# Reading a nanobody interface with MazF, edit by edit

The target is the mRNA interferase MazF: MTKGKIILVPFPFDDFSGAKVRPAVCLTNEIGFYNHVVIAFISSQLPPSLEPTDVLIEKKSKDFKPTGLSVDSVIKLHKIVTIPKNLIKRQLGFLSTMQQTEIDKKLKILFDL

The starting nanobody, numbered sequentially along its chain, is: EVKLVESGGGLVQPGGSLRLSCAASGFTDLILIIGWYRQTPGKQRDLVADINSGDSTEYGDSVKGRFTISRDNTKNTVYLQMNSLKPEDTAVYYCAAFVFDDDNTEYWGQGTQVTVSS

This is the structural model for those sequences.
Amino acid sequence: MTKGKIILVPFPFDDFSGAKVRPAVCLTNEIGFYNHVVIAFISSQLPPSLEPTDVLIEKKSKDFKPTGLSVDSVIKLHKIVTIPKNLIKRQLGFLSTMQQTEIDKKLKILFDL
Amino acid sequence: EVKLVESGGGLVQPGGSLRLSCAASGFTDLILIIGWYRQTPGKQRDLVADINSGDSTEYGDSVKGRFTISRDNTKNTVYLQMNSLKPEDTAVYYCAAFVFDDDNTEYWGQGTQVTVSS
Repeated sequence: MTKGKIILVPFPFDDFSGAKVRPAVCLTNEIGFYNHVVIAFISSQLPPSLEPTDVLIEKKSKDFKPTGLSVDSVIKLHKIVTIPKNLIKRQLGFLSTMQQTEIDKKLKILFDL
Repeated sequence: EVKLVESGGGLVQPGGSLRLSCAASGFTDLILIIGWYRQTPGKQRDLVADINSGDSTEYGDSVKGRFTISRDNTKNTVYLQMNSLKPEDTAVYYCAAFVFDDDNTEYWGQGTQVTVSS
């Protein structure tokens, strides 16, 4: 069951930088025969103002340590991608129930549901 | 911007123990995962053990139960306690860190040789 897990995925990039990884959150459990998972990317760059669908993960929160993240971060719910589950390099951690509830509300906003 | 320095490698008899250290400096607060990989000549680097910011650990299958990774945040140092060493553990051991910055950069130490031989 992948939903709510915080993961590292490979981020293939140009020839100058070698292999890189990006944190993401799993928005779904495994989908279909090929075990696809829908993810949203997480950024360490905090903008001056958050988009309505951004989810802030603050280092000071008691829910922070289980995420496995290192700094204040923002989940960019509109930066959605589907990947095969076997692309996941490492599980970093997981969201709390409260954080998952916030994501659910903001996904409804994102899709005008 | 993160520098990793390994120490503690050497020659040890089978069944013996070693403790590797990896001292991290620079922007260490950005490290997501830090840990140890090893490489024998002609082979790829294999995960030995890592630890993330939330203290979750992961081990390579061949070292589970024998090796333990730990961290001392006051010294910005990660340790690998290697027990019950086997000749198959002979390799260059590298410290590596994945950093959550704009480039999500991977940093590597210089490596330290571990040789398990009679």

However plausible they seem, the structures and binding effects here are computed, not measured.

## CDR1 and CDR3

What does L32M do in the binder's CDR1? It makes the design far less likely to bind, by the model, so the start remains the reference, the best design so far. L32 rests against target L8 and L69, and branched leucine may fit there better than flexible methionine. The variant cannot be placed reliably enough to check this.

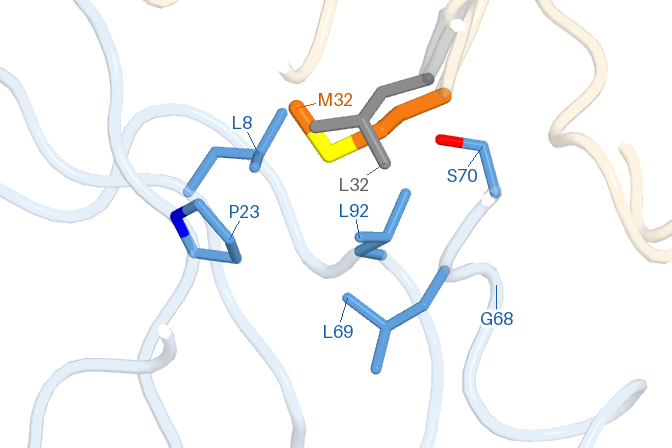
L32M with target L8, P23, L69 and L92, showing the old side chain in gray, the new in orange and target residues in blue. These views use one predicted model apiece and draw its polar contacts as dashes; the text follows the consensus of the predictions, so the two can differ.

How does D102P fare in CDR3? It is predicted to impair binding and is dropped. Aspartate lies against target Q45 and hydrogen-bonds to it, whereas proline only grazes Q45 and R22. Binder L30 and S56 also lose backbone hydrogen bonds, which new bonds from binder S53 apparently do not offset.

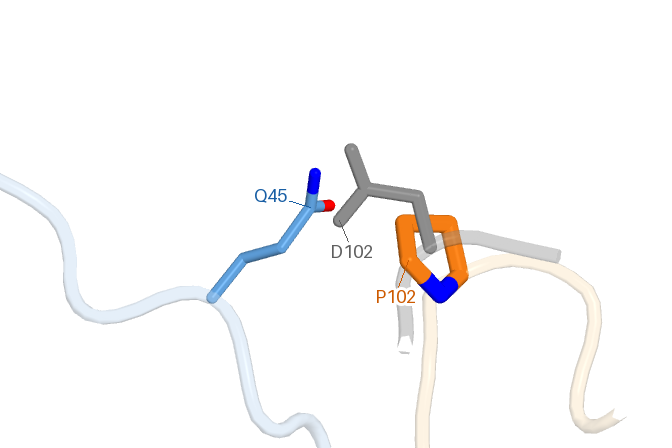
D102P beside target Q45.

Does D29T matter in CDR1? By the model, binding becomes less likely, and D29 stays. Both side chains merely brush target S70 and V71, so local contacts do not explain this. The cost may be indirect: although binder S53 gains hydrogen bonds, S56 loses its bond to target R90 and D102 no longer lies against target Q45.

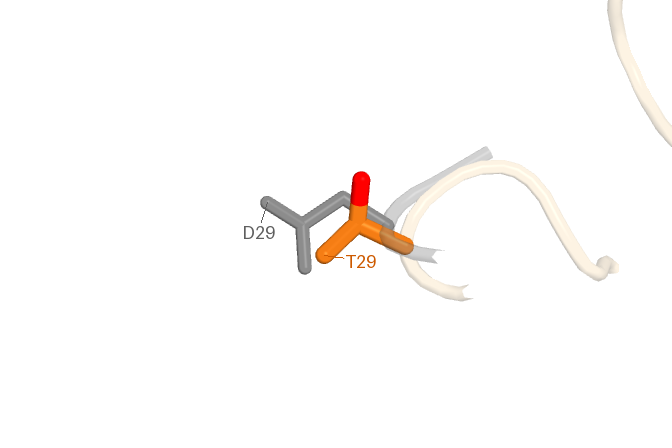
D29T, with no target residue near enough to draw.

What about F98L in CDR3? This step is predicted to improve binding greatly and gives the new reference. Phenylalanine hardly meets target V21, but leucine settles against both L8 and V21 on the target's strands. The smaller, branched side chain probably fits this hydrophobic patch better. Binder S56 also gains a hydrogen bond to target R90.

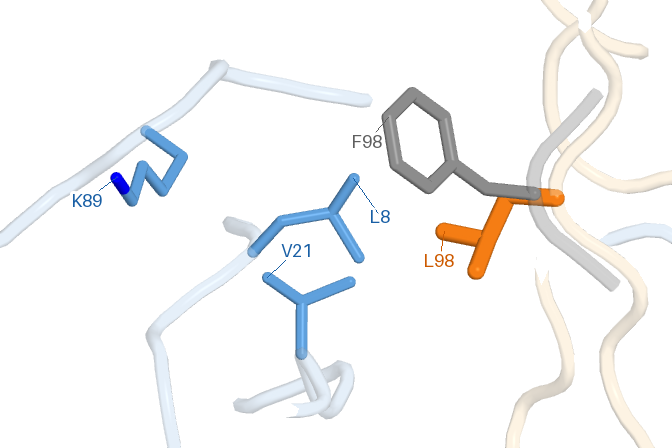
F98L with target L8, V21 and K89.

## The target loops around S70 and Q45

What follows from S53R in CDR2? Predicted binding is about the same, so the reference stands. Serine touches target S70; arginine also reaches G68 and hydrogen-bonds to the L69 backbone. Binder D55, however, loses its salt bridge to target K65, which may cancel the gains.

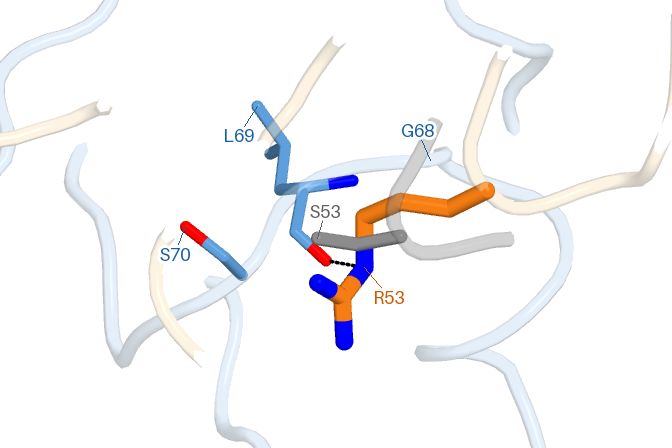
S53R with target G68, L69 and S70.

Suppose CDR3 takes D102R and E106M together? The design is more likely to bind, by the model, and both edits are carried forward. Arginine keeps contact with target Q45 without aspartate's hydrogen bond, while position 106 has no lasting target contact before or after. The contacts do not explain the gain, and neither edit can be credited alone.

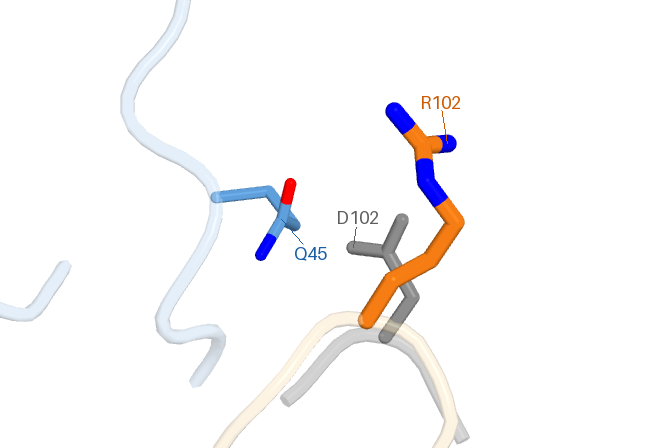
D102R beside target Q45.

Does R102N then make a difference? The prediction holds roughly level, and the reference keeps R102. Asparagine leans on target Q45 as arginine does, which suggests that this position needs neither a positive charge nor a long side chain.

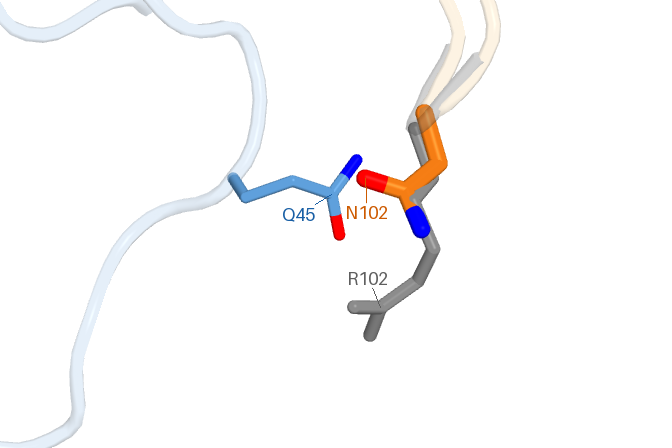
R102N beside target Q45.

How does S53R behave alongside R102 and M106? Here it is predicted to improve binding, and it joins the reference. Arginine again spans target G68 and S70 and bonds to the L69 backbone. As before, binder D50 adds contact with target R90 and binder N52 bonds to the target Q91 backbone, while binder D55 loses its salt bridge. This time binder F100 also gains contact with target V71 and loses a backbone bond to target S44. Such similar contacts do not settle why the outcomes differ, but the surrounding sequence seems to matter.

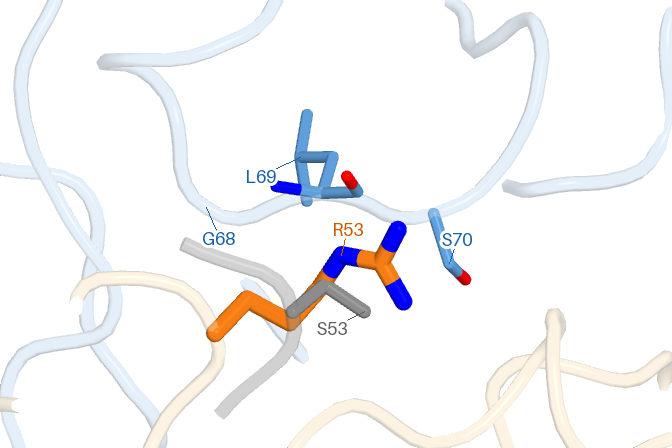
S53R shown with target G68, L69 and S70.

## CDR2 and the target strand around R90

What happens with D50M in CDR2? Binding becomes far less likely, by the model, and D50 is retained. Methionine still touches target R90 but cannot form aspartate's salt bridge, and binder S56 loses its backbone bond to that arginine. A new hydrogen bond from binder Y37 to R90 seems a poor substitute for the paired charges.

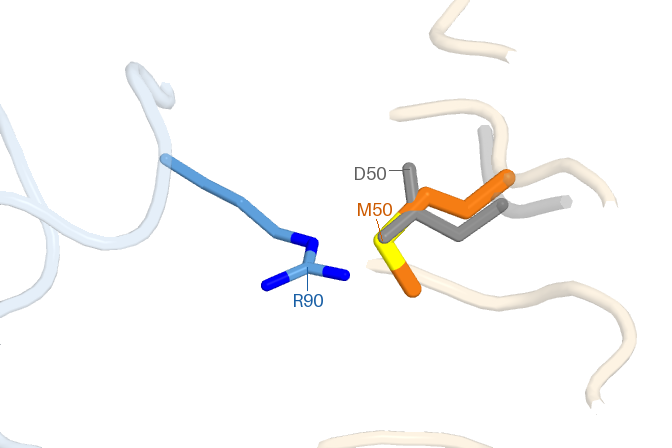
D50M beside target R90.

And the charge reversal E58R, also in CDR2? It leaves predicted binding about unchanged and is not adopted. The salt bridge to target R90 gives way to neighbouring positive charges, but the new arginine keeps contact with R90 and hydrogen-bonds to the target K89 backbone. That bond may compensate, and the salt bridge from 58 looks more dispensable than the one from 50.

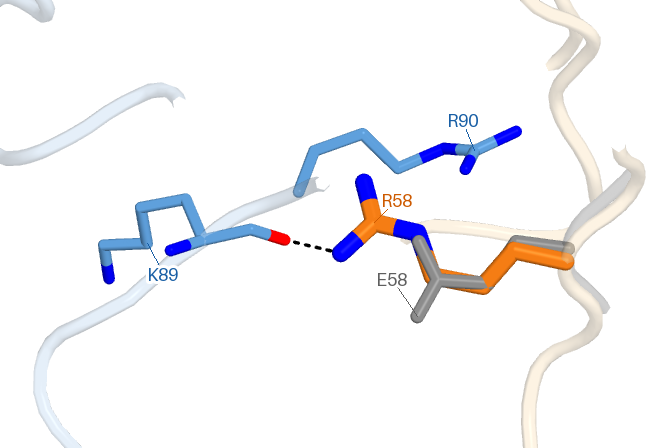
E58R with target K89 and R90.

## Around target P23 and the nearby loops

What do R102P and N104L do together in CDR3? The pair is predicted to impair binding, so neither is kept. Proline preserves contact with target Q45, while leucine trades asparagine's hydrogen bond to the target V21 backbone for contact with target P23. Binder D101 also loses its backbone bond to target S44. The lost bonds are a plausible cause, but this step cannot separate the edits.

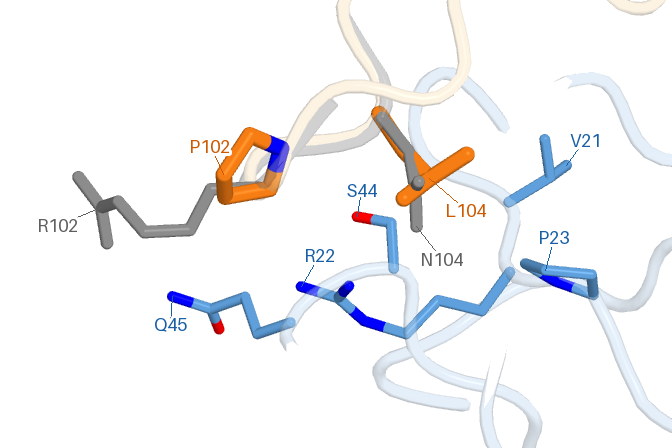
R102P and N104L with target V21, R22, P23, S44 and Q45.

How does R53H compare in CDR2? The model finds it less likely to bind, and R53 stays. Histidine sits against target L69 and S70 but lacks arginine's contact with G68 and bond to the L69 backbone. Binder D55 regains its salt bridge, while binder N52 loses its bond to target Q91. Arginine's reach probably suits this loop better.

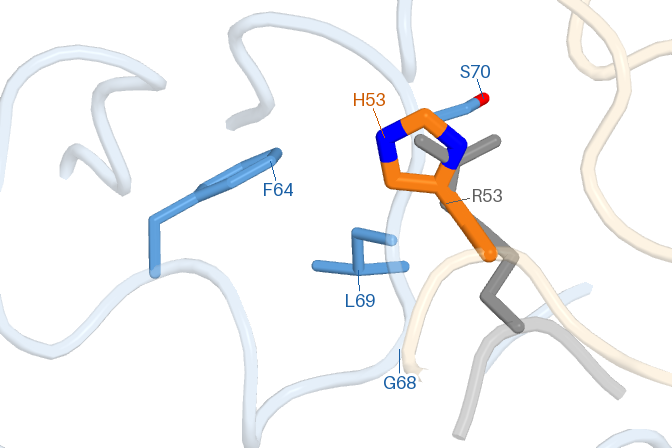
R53H with target F64, G68, L69 and S70.

What comes of F100R in CDR3? It is predicted to impair binding severely and is set aside. Phenylalanine nestles among target P23, I42, S43, S44, L69 and V71. Arginine keeps close contact only with P23, plus a hydrogen bond to the I42 backbone, and its binder neighbours D101 and R102 lose contacts too. A charged group probably sits badly in this largely nonpolar site.

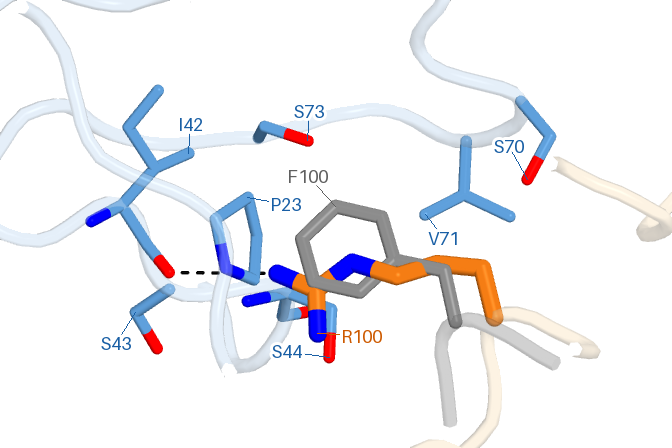
F100R with target P23, I42, S43, S44 and V71.

## CDR2 and the target backbone at Q91 and L92

What does the extra methylene of N52Q do? By the model, the design is far less likely to bind, so the reference is unchanged. Asparagine hydrogen-bonds to the backbone of target Q91 and L92; glutamine keeps the L92 bond but exchanges Q91 for target R90. Binder L32, D50 and R53 all lose contacts, suggesting that the added length disturbs the surrounding fit.

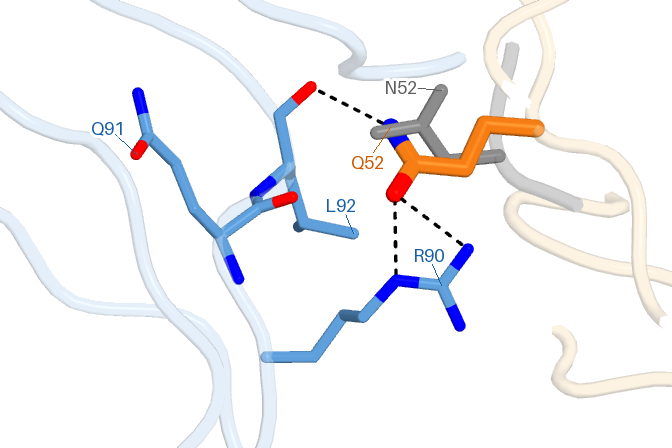
N52Q with target R90, Q91 and L92.

What if the side chain is shortened, with N52S? This is predicted to impair binding, and N52 remains. Serine only skims target R90, the bonds to Q91 and L92 vanish, and binder R53 loses its bond to target L69. Together, these steps suggest that asparagine places its amide at just the distance this strand needs.

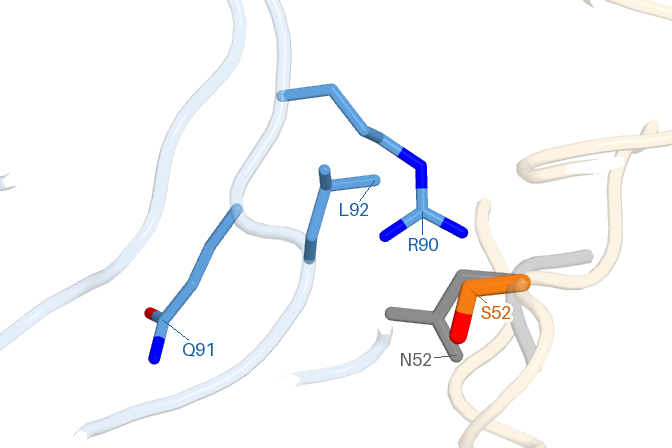
N52S with target R90, Q91 and L92.

## Hydrophobic side chains in CDR1 and CDR3

Does L30K change anything in CDR1? Modelled binding is much the same, and the reference keeps L30. Both residues touch target V71 and hydrogen-bond through their own backbone to target S70. That bond needs no particular side chain, and lysine's hydrocarbon stem can probably stand in for leucine.

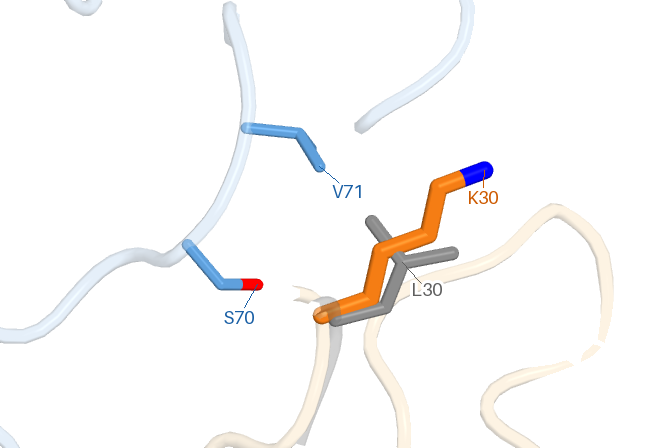
L30K with target S70 and V71.

How about I33L, further along CDR1? The design is about as likely to bind, by the model, and I33 stays. Isoleucine meets target R90 and L92, while leucine meets only R90, so contact with L92 from this position seems to add little.

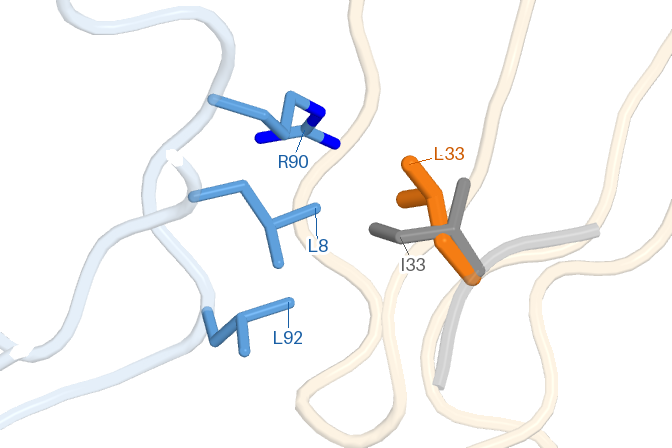
I33L with target L8, R90 and L92.

Where does F100V in CDR3 leave the design? It is far less likely to bind, by the model, and F100 is kept. No reliable bound structure emerges, so the new contacts are unknown. Valine is hydrophobic but presumably too small to cover the surface that the ring spans between target P23, I42 and L69.

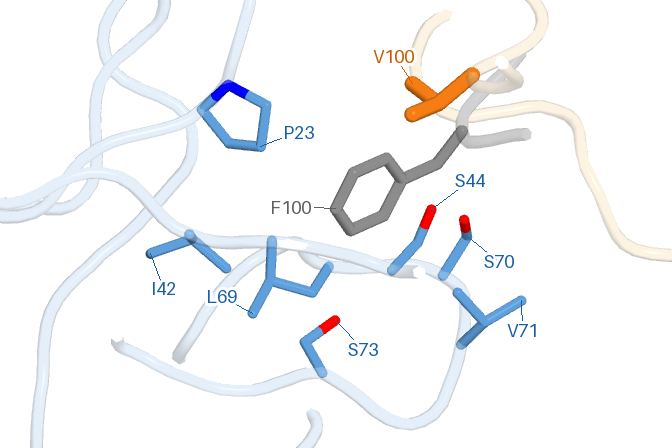
F100V with target P23, I42, S44, L69 and V71.

## The whole interface

The best design overall carries S53R, F98L, D102R and E106M, and by the model it is far more likely to bind than the start: EVKLVESGGGLVQPGGSLRLSCAASGFTDLILIIGWYRQTPGKQRDLVADINRGDSTEYGDSVKGRFTISRDNTKNTVYLQMNSLKPEDTAVYYCAALVFDRDNTMYWGQGTQVTVSS

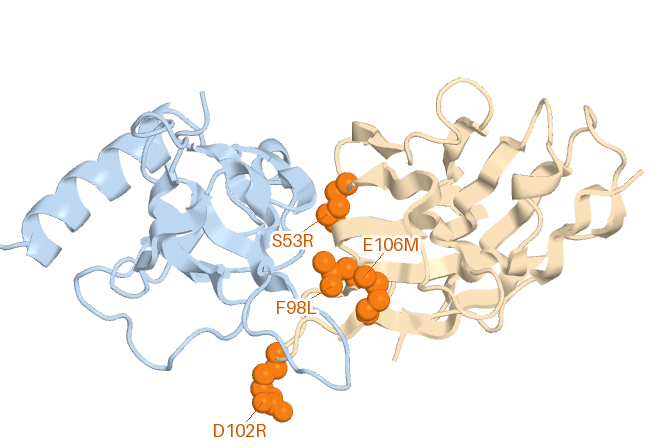
The final complex, with the target pale blue, the binder pale orange and side chains that differ from the start as orange spheres.

Against MazF, the predictions favor hydrophobic side chains of particular shapes: leucine at binder position 32 by target L69 and L92, leucine at 98 against target L8 and V21, and phenylalanine at 100 in the site around target P23 and I42. In CDR2 they favor aspartate at 50 to pair with target R90, asparagine at 52 to bond with the adjoining target backbone and, alongside R102 and M106, arginine at 53 to reach the target loop at L69.

Binder positions 30, 33 and 58 tolerate the substitutions tried, and 102 accepts asparagine as readily as arginine. The predictions weigh most heavily against methionine at 32 or 50, glutamine at 52, phenylalanine at 98, and arginine or valine at 100. They also disfavor threonine at 29, serine at 52, histidine at 53, and proline at 102, alone or with leucine at 104.